The site on this thioredoxin from Fulvitalea axinellae poses a problem of mixed chemistry. Its largely helical surface sets aromatic and aliphatic side chains among charged and polar ones, so a binder must cover nonpolar groups while accommodating neighbors that need water or a hydrogen-bonding partner.

Target sequence: MSHPSARDDGKLKARMGIKTVTGYNFEHEIGKSGPSMVFAWGSWSSSSKTVAELIDSVEENFGEQINILTLDANQESDLVTHLGIKKVPELIFMIEGEVVDKIVGVPEKIDLFEKVHEIIVAESL

Starting minibinder, 63 residues: MTLEEFFEELRRWAEEIEDNRELYRRSKEAFREFAKGMGKEEYEEALLAYLNFFIEILKEKKQ

Modelled complex:
Amino acid sequence: MSHPSARDDGKLKARMGIKTVTGYNFEHEIGKSGPSMVFAWGSWSSSSKTVAELIDSVEENFGEQINILTLDANQESDLVTHLGIKKVPELIFMIEGEVVDKIVGVPEKIDLFEKVHEIIVAESL
Amino acid sequence: MTLEEFFEELRRWAEEIEDNRELYRRSKEAFREFAKGMGKEEYEEALLAYLNFFIEILKEKKQ
Repeated sequence: MSHPSARDDGKLKARMGIKTVTGYNFEHEIGKSGPSMVFAWGSWSSSSKTVAELIDSVEENFGEQINILTLDANQESDLVTHLGIKKVPELIFMIEGEVVDKIVGVPEKIDLFEKVHEIIVAESL
Repeated sequence: MTLEEFFEELRRWAEEIEDNRELYRRSKEAFREFAKGMGKEEYEEALLAYLNFFIEILKEKKQ
């Protein structure tokens, strides 16, 4: 098993399959083929680091089937408002530009895997 | 039963059940029963294997 890779040690985006979104690139990134999971985080939130580790696990296991995006809630107030984000950490699931589900707080790893899977396979059910 | 034996049963179900929503519901139910009693780490590994297997099943059915 590899080491935890959700590190905030100045190597932002060391994981090549996880992208940061801002008001500038959000529509482009959400417009890509397939579903998206947007991780909203804030530096004031200690639980955001725990969720970041879960996001790394999602990327490792499902990164070819879902676009994984991150959003700094402190810097992107317009996006926070647009997406209806009230608290961090929060995970927002999107299909074809529309929010289809959300998880607020820190999910159990198993629950997150099942939700991600449900989003991935929804088109084929 | 082993994970491989469980997957063989799921593959047979995929051939018999055309409705993918019903297949998904039944396979999840069966997986939870199969995995009952597993420790946390073993369950996580089995779950990931099952979830990825189901994605592959859907790809095969799609042709």

All structures and effects on binding are computational estimates, untested by experiment.

The binder meets the site with its second and third helices. Each variant carries binder substitutions and is compared with the reference, the best design so far, which is initially the starting sequence.

## Variant 1: N52T and I55L

Taken together, N52T and I55L appear to disfavor binding in the model. On helix 3, Thr52 only grazes target Asn61 and Phe62, as Asn52 does, and Leu55 keeps the packing of Ile55 against target Phe62, His117 and Ile120. Binder Asn20 and Tyr24 lose their hydrogen bonds to the target, but neither substitution can be singled out as the cause.

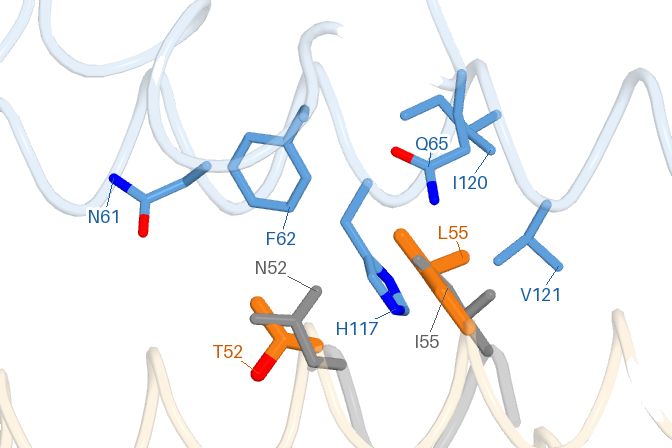
I55L and N52T near target Asn61, Phe62, His117 and Ile120, with old side chains gray, new ones orange and target residues blue. Throughout, dashed lines are the polar contacts of just the one model drawn; the text counts only contacts that most of the models share.

## Variant 2: R21V

R21V is evaluated for its effect on binding, and the prediction is strongly unfavorable. On helix 2, Val21 packs against target Leu125, which Arg21 only brushes. Binder Asn20 and Tyr24 both lose contact with that leucine, so the new packing may come at their expense.

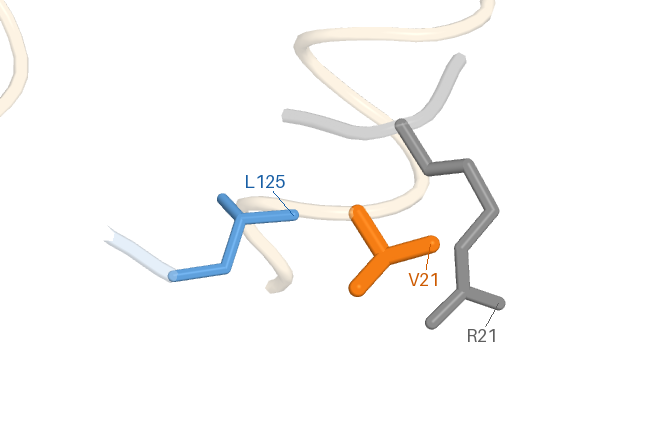
R21V beside target Leu125.

## Variant 3: L51V

Our model suggests that L51V greatly hinders recognition of the target. Leu51, on helix 3, lies against target Phe62, Phe113 and His117, with a backbone hydrogen bond to His117. Valine loses that bond and the Phe113 contact, and its shorter side chain probably fills the space poorly.

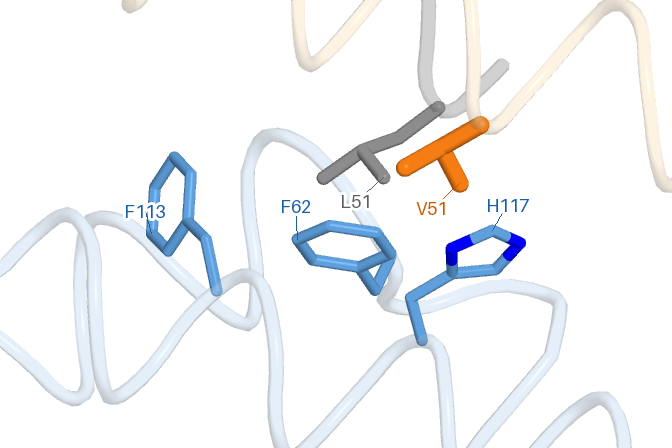
L51V with target Phe62, Phe113 and His117.

## Variant 4: I55N and L58H

The I55N/L58H variant is predicted to bind the target far worse. In the reference, Ile55 covers target Phe62, His117 and Ile120, and Leu58 rests on target Val121 and Ser124. The variant cannot be placed reliably, so its contacts are unknown. Making both helix 3 positions polar plausibly removes needed hydrophobic packing.

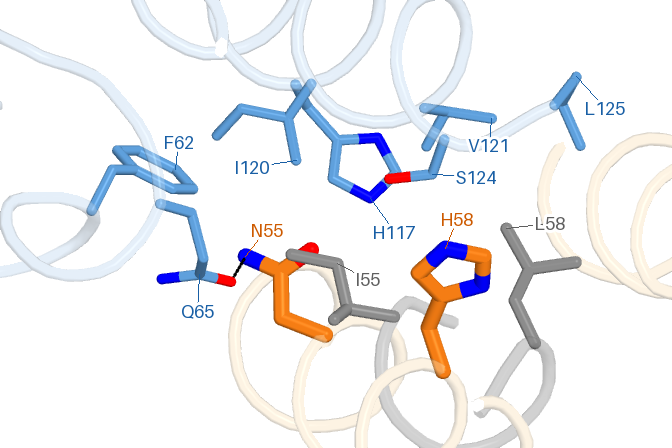
I55N and L58H near target Phe62, His117, Ile120, Val121 and Ser124.

## Variant 5: Y24W and I55T

Taken together, Y24W and I55T appear to disfavor binding strongly in the model. Trp24 keeps the packing of Tyr24 on target Val121 and Leu125 and adds Glu118, but loses both packing and hydrogen bonding with His117. Thr55 hydrogen-bonds to that histidine while giving up the isoleucine's nonpolar contacts. Either change could be responsible.

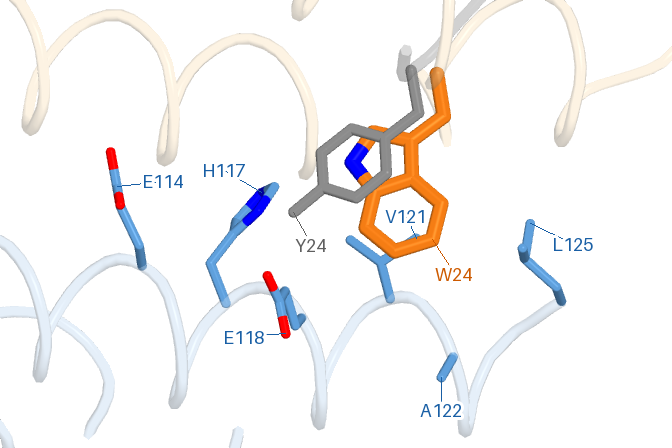
Y24W with target His117, Glu118, Val121 and Leu125.

## Variant 6: E44K

For E44K, the computed effect on binding is strongly unfavorable. Glu44, early in helix 3, packs against target Lys109 and Ile110 and forms a salt bridge with the lysine. No dependable binding geometry emerges for Lys44, probably because the charge reversal turns attraction into repulsion.

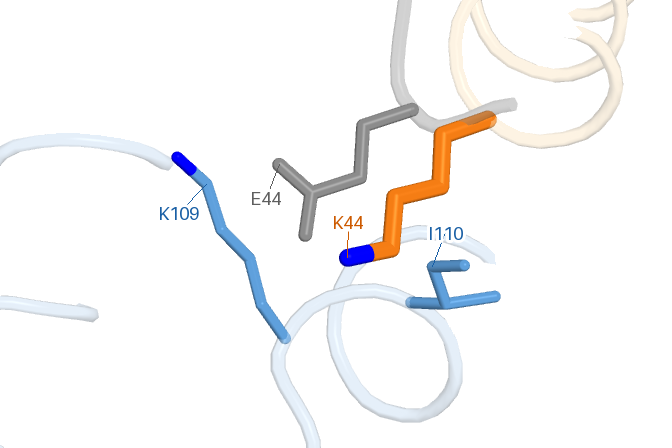
E44K beside target Lys109 and Ile110.

## Variant 7: L48A

Our model suggests that L48A hinders recognition of the target. Leu48, on helix 3, packs against target Asn61, Phe62 and Phe113, whereas alanine scarcely reaches the first two and misses the third. The binder shifts, bringing its Glu44 and Leu47 onto Phe113, which apparently does not make up for the missing bulk.

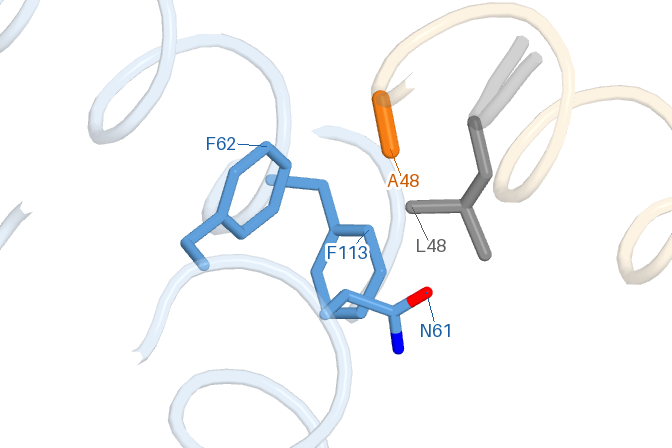
L48A with target Asn61, Phe62 and Phe113.

## Variant 8: L47Y

The L47Y variant is predicted to bind the target worse. Tyr47 retains the leucine's packing on target Ile110 and Glu114 and adds a hydrogen bond to Glu114, which also pairs with binder Lys28. However, the salt bridge from binder Glu44 to target Lys109 disappears, as does the packing of binder Tyr24 on Val121. The larger ring may disturb the surrounding fit.

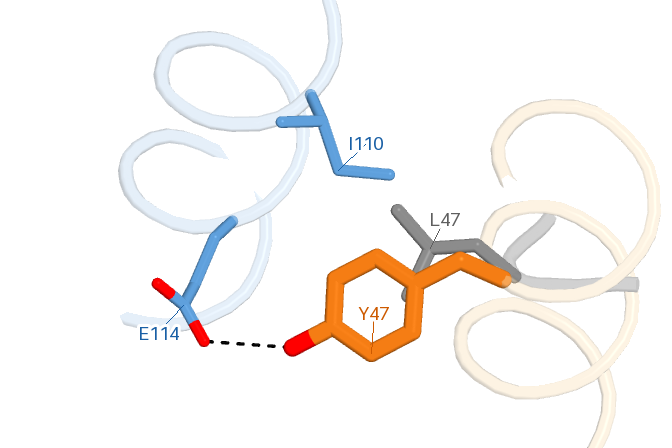
L47Y beside target Ile110 and Glu114.

## Variant 9: L48T

Taken on its own, L48T appears to disfavor binding strongly in the model. Threonine keeps the leucine's contact with target Asn61 but loses Phe62 and Phe113. A short, partly polar side chain is probably a poor match for these aromatic rings.

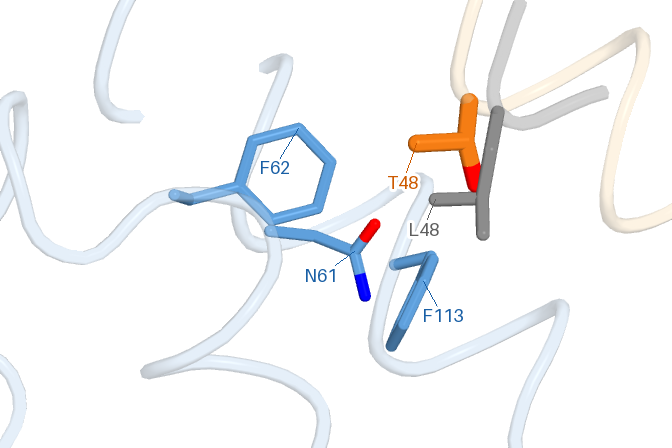
L48T with target Asn61, Phe62 and Phe113.

## Variant 10: R32G and L48F

For R32G with L48F, the computed effect on binding is strongly unfavorable. Phe48 keeps target Phe113 but trades Asn61 and Phe62 for Lys109, suggesting that the ring fits differently from leucine. Position 32 has no persistent target contact before or after, though glycine could destabilize helix 2. The two effects cannot be separated.

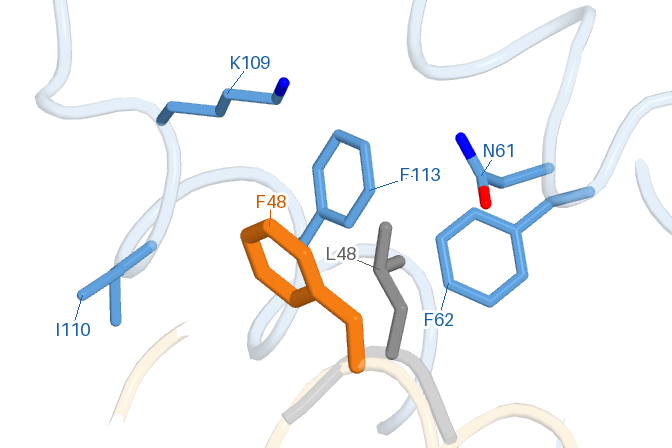
L48F with target Asn61, Phe62, Lys109 and Phe113.

## Variant 11: R21Y and I55Q

Our model suggests that R21Y with I55Q greatly hinders recognition of the target. Tyr21 packs on target Leu125, and binder Tyr24 loses that contact, as it does with Val21. Gln55 gives up the isoleucine's packing and only skims target Gln65 and Ile120. Both substitutions may contribute.

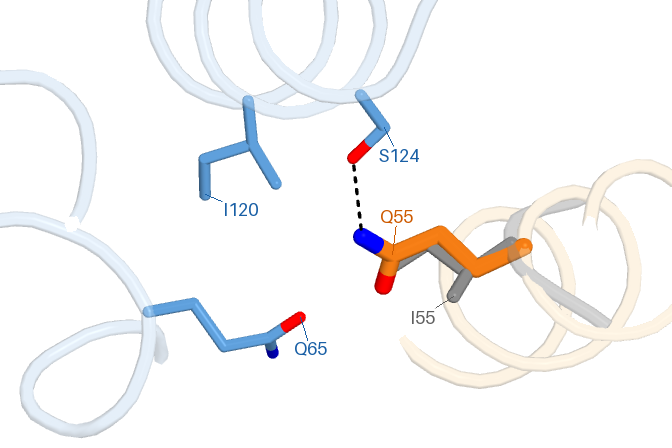
I55Q near target Gln65, Ile120 and Ser124, with the old binder superimposed on the new pose.

## Variant 12: I55D

The I55D variant is predicted to bind the target far worse. Aspartate replaces the isoleucine's packing with glancing contacts to target Gln65 and His117. Binder Leu48 also loses target Phe62, and Leu51 loses Phe113. This lone substitution suggests that a short, charged group is ill suited to the largely nonpolar patch.

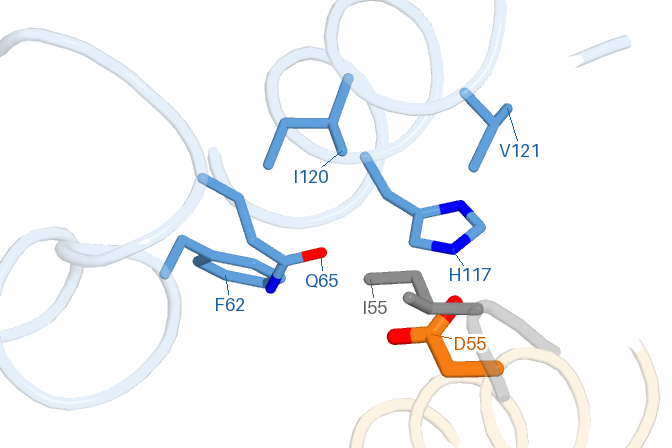
I55D with target Phe62, Gln65, His117 and Ile120.

## Variant 13: E44D

Taken on its own, E44D appears to disfavor binding in the model. Asp44 stays against target Ile110 but loses the glutamate's packing and salt bridge with Lys109, and binder Tyr43 leaves Ile110. Since the charge is unchanged, side-chain length probably matters too.

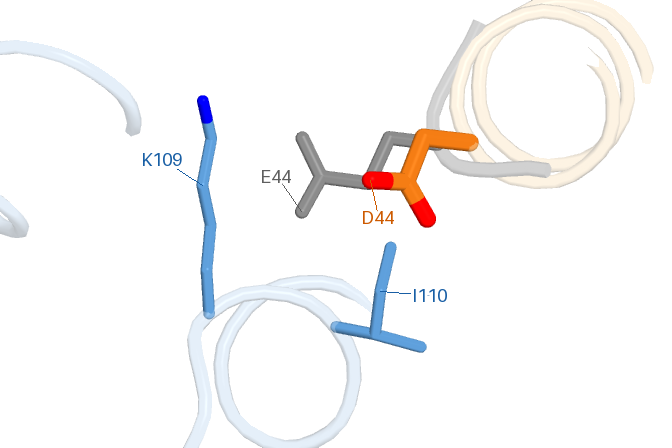
E44D beside target Lys109 and Ile110.

## Variant 14: F7L and E15R

For F7L with E15R, the computed effect on binding is favorable. Both positions lie on helix 1, and neither holds a lasting target contact before or after. Binder Glu44 gains packing on target Phe113, but the contacts do not explain how the substitutions act or which one matters. Both are carried forward in the new reference.

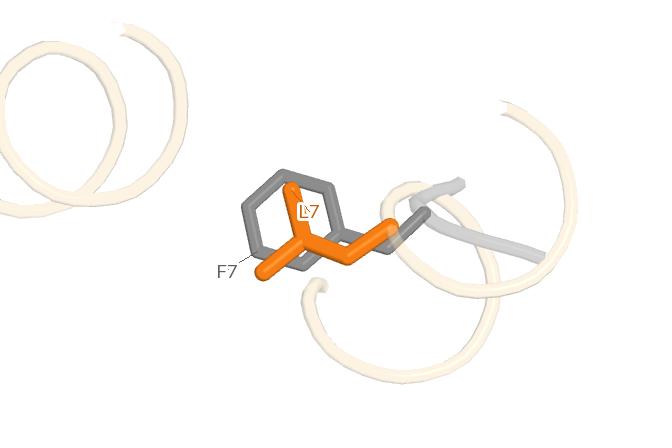
F7L, with no target residue close enough to be drawn.

## Variant 15: L48A and F54Y

Our model suggests that L48A with F54Y greatly hinders recognition of the target. Ala48 touches target Phe113 but loses Asn61 and Phe62, which binder Asn52 now engages. Tyr54 rests on target His117 as Phe54 does. L48A alone is unfavorable in the earlier background and probably contributes here, while the role of F54Y is unresolved.

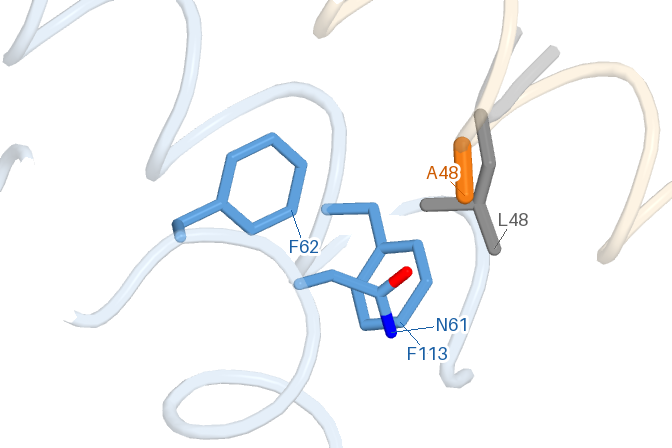
L48A with target Asn61, Phe62 and Phe113.

## Variant 16: L51H

The L51H variant is predicted to bind the target better. His51 keeps the leucine's packing on target Phe62 and His117, exchanges Phe113 for Ile120, and hydrogen-bonds to Gln65 and His117. Binder Lys28 gains a salt bridge to target Glu118 and Tyr43 a hydrogen bond to Glu114, although Asn20 loses its target contacts. Unlike valine, the imidazole seems to offer both reach and polar groups suited to this mixed surface. L51H is carried forward.

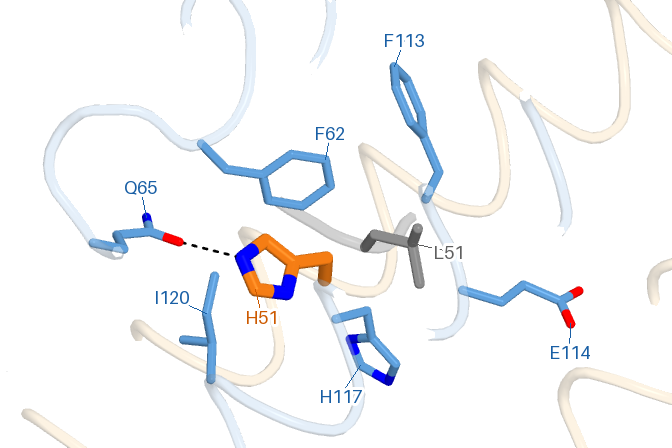
L51H with target Phe62, Gln65, Phe113, His117 and Ile120.

## The resulting design

The best design combines F7L, E15R and L51H. It is predicted to bind better than the starting design, and its interface is modeled with confidence.

Final sequence: MTLEEFLEELRRWAREIEDNRELYRRSKEAFREFAKGMGKEEYEEALLAYHNFFIEILKEKKQ

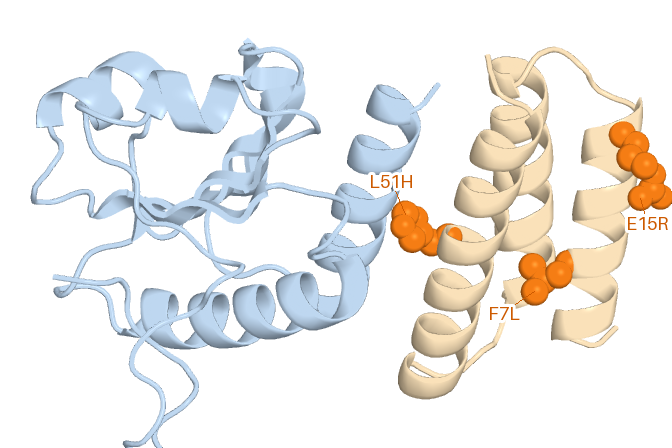
The final complex, with the target pale blue, the binder pale orange and side chains that differ from the start shown as orange spheres.

## What the predictions favor

Binder helix 3 carries most of the interface. The predictions favor glutamate at position 44, with the charge and length to pair with target Lys109. They favor leucine at 47 against target Ile110 and Glu114, and leucine at 48 across target Asn61, Phe62 and Phe113. At 51 they favor histidine, which both packs and hydrogen-bonds between target Phe62, Gln65 and His117. Isoleucine remains the preferred residue at 55, although it is not among the final model's contacts.

Binder Phe54 and Leu58 cover the target's C-terminal end, and Arg21 and Tyr24 add support from helix 2, with the tyrosine hydrogen-bonded to His117. Binder Lys28 and Lys40 pair with target Glu118 and Glu108, respectively. Of these binder positions, only 21 is tested alone.

The predictions argue against shortening the side chain at 44, 48 or 51, reversing the charge at 44, and placing valine at 21, tyrosine at 47 or polar residues, notably aspartate, at 55. A new contact is not favorable in itself, and is best judged alongside the contacts that are lost with it.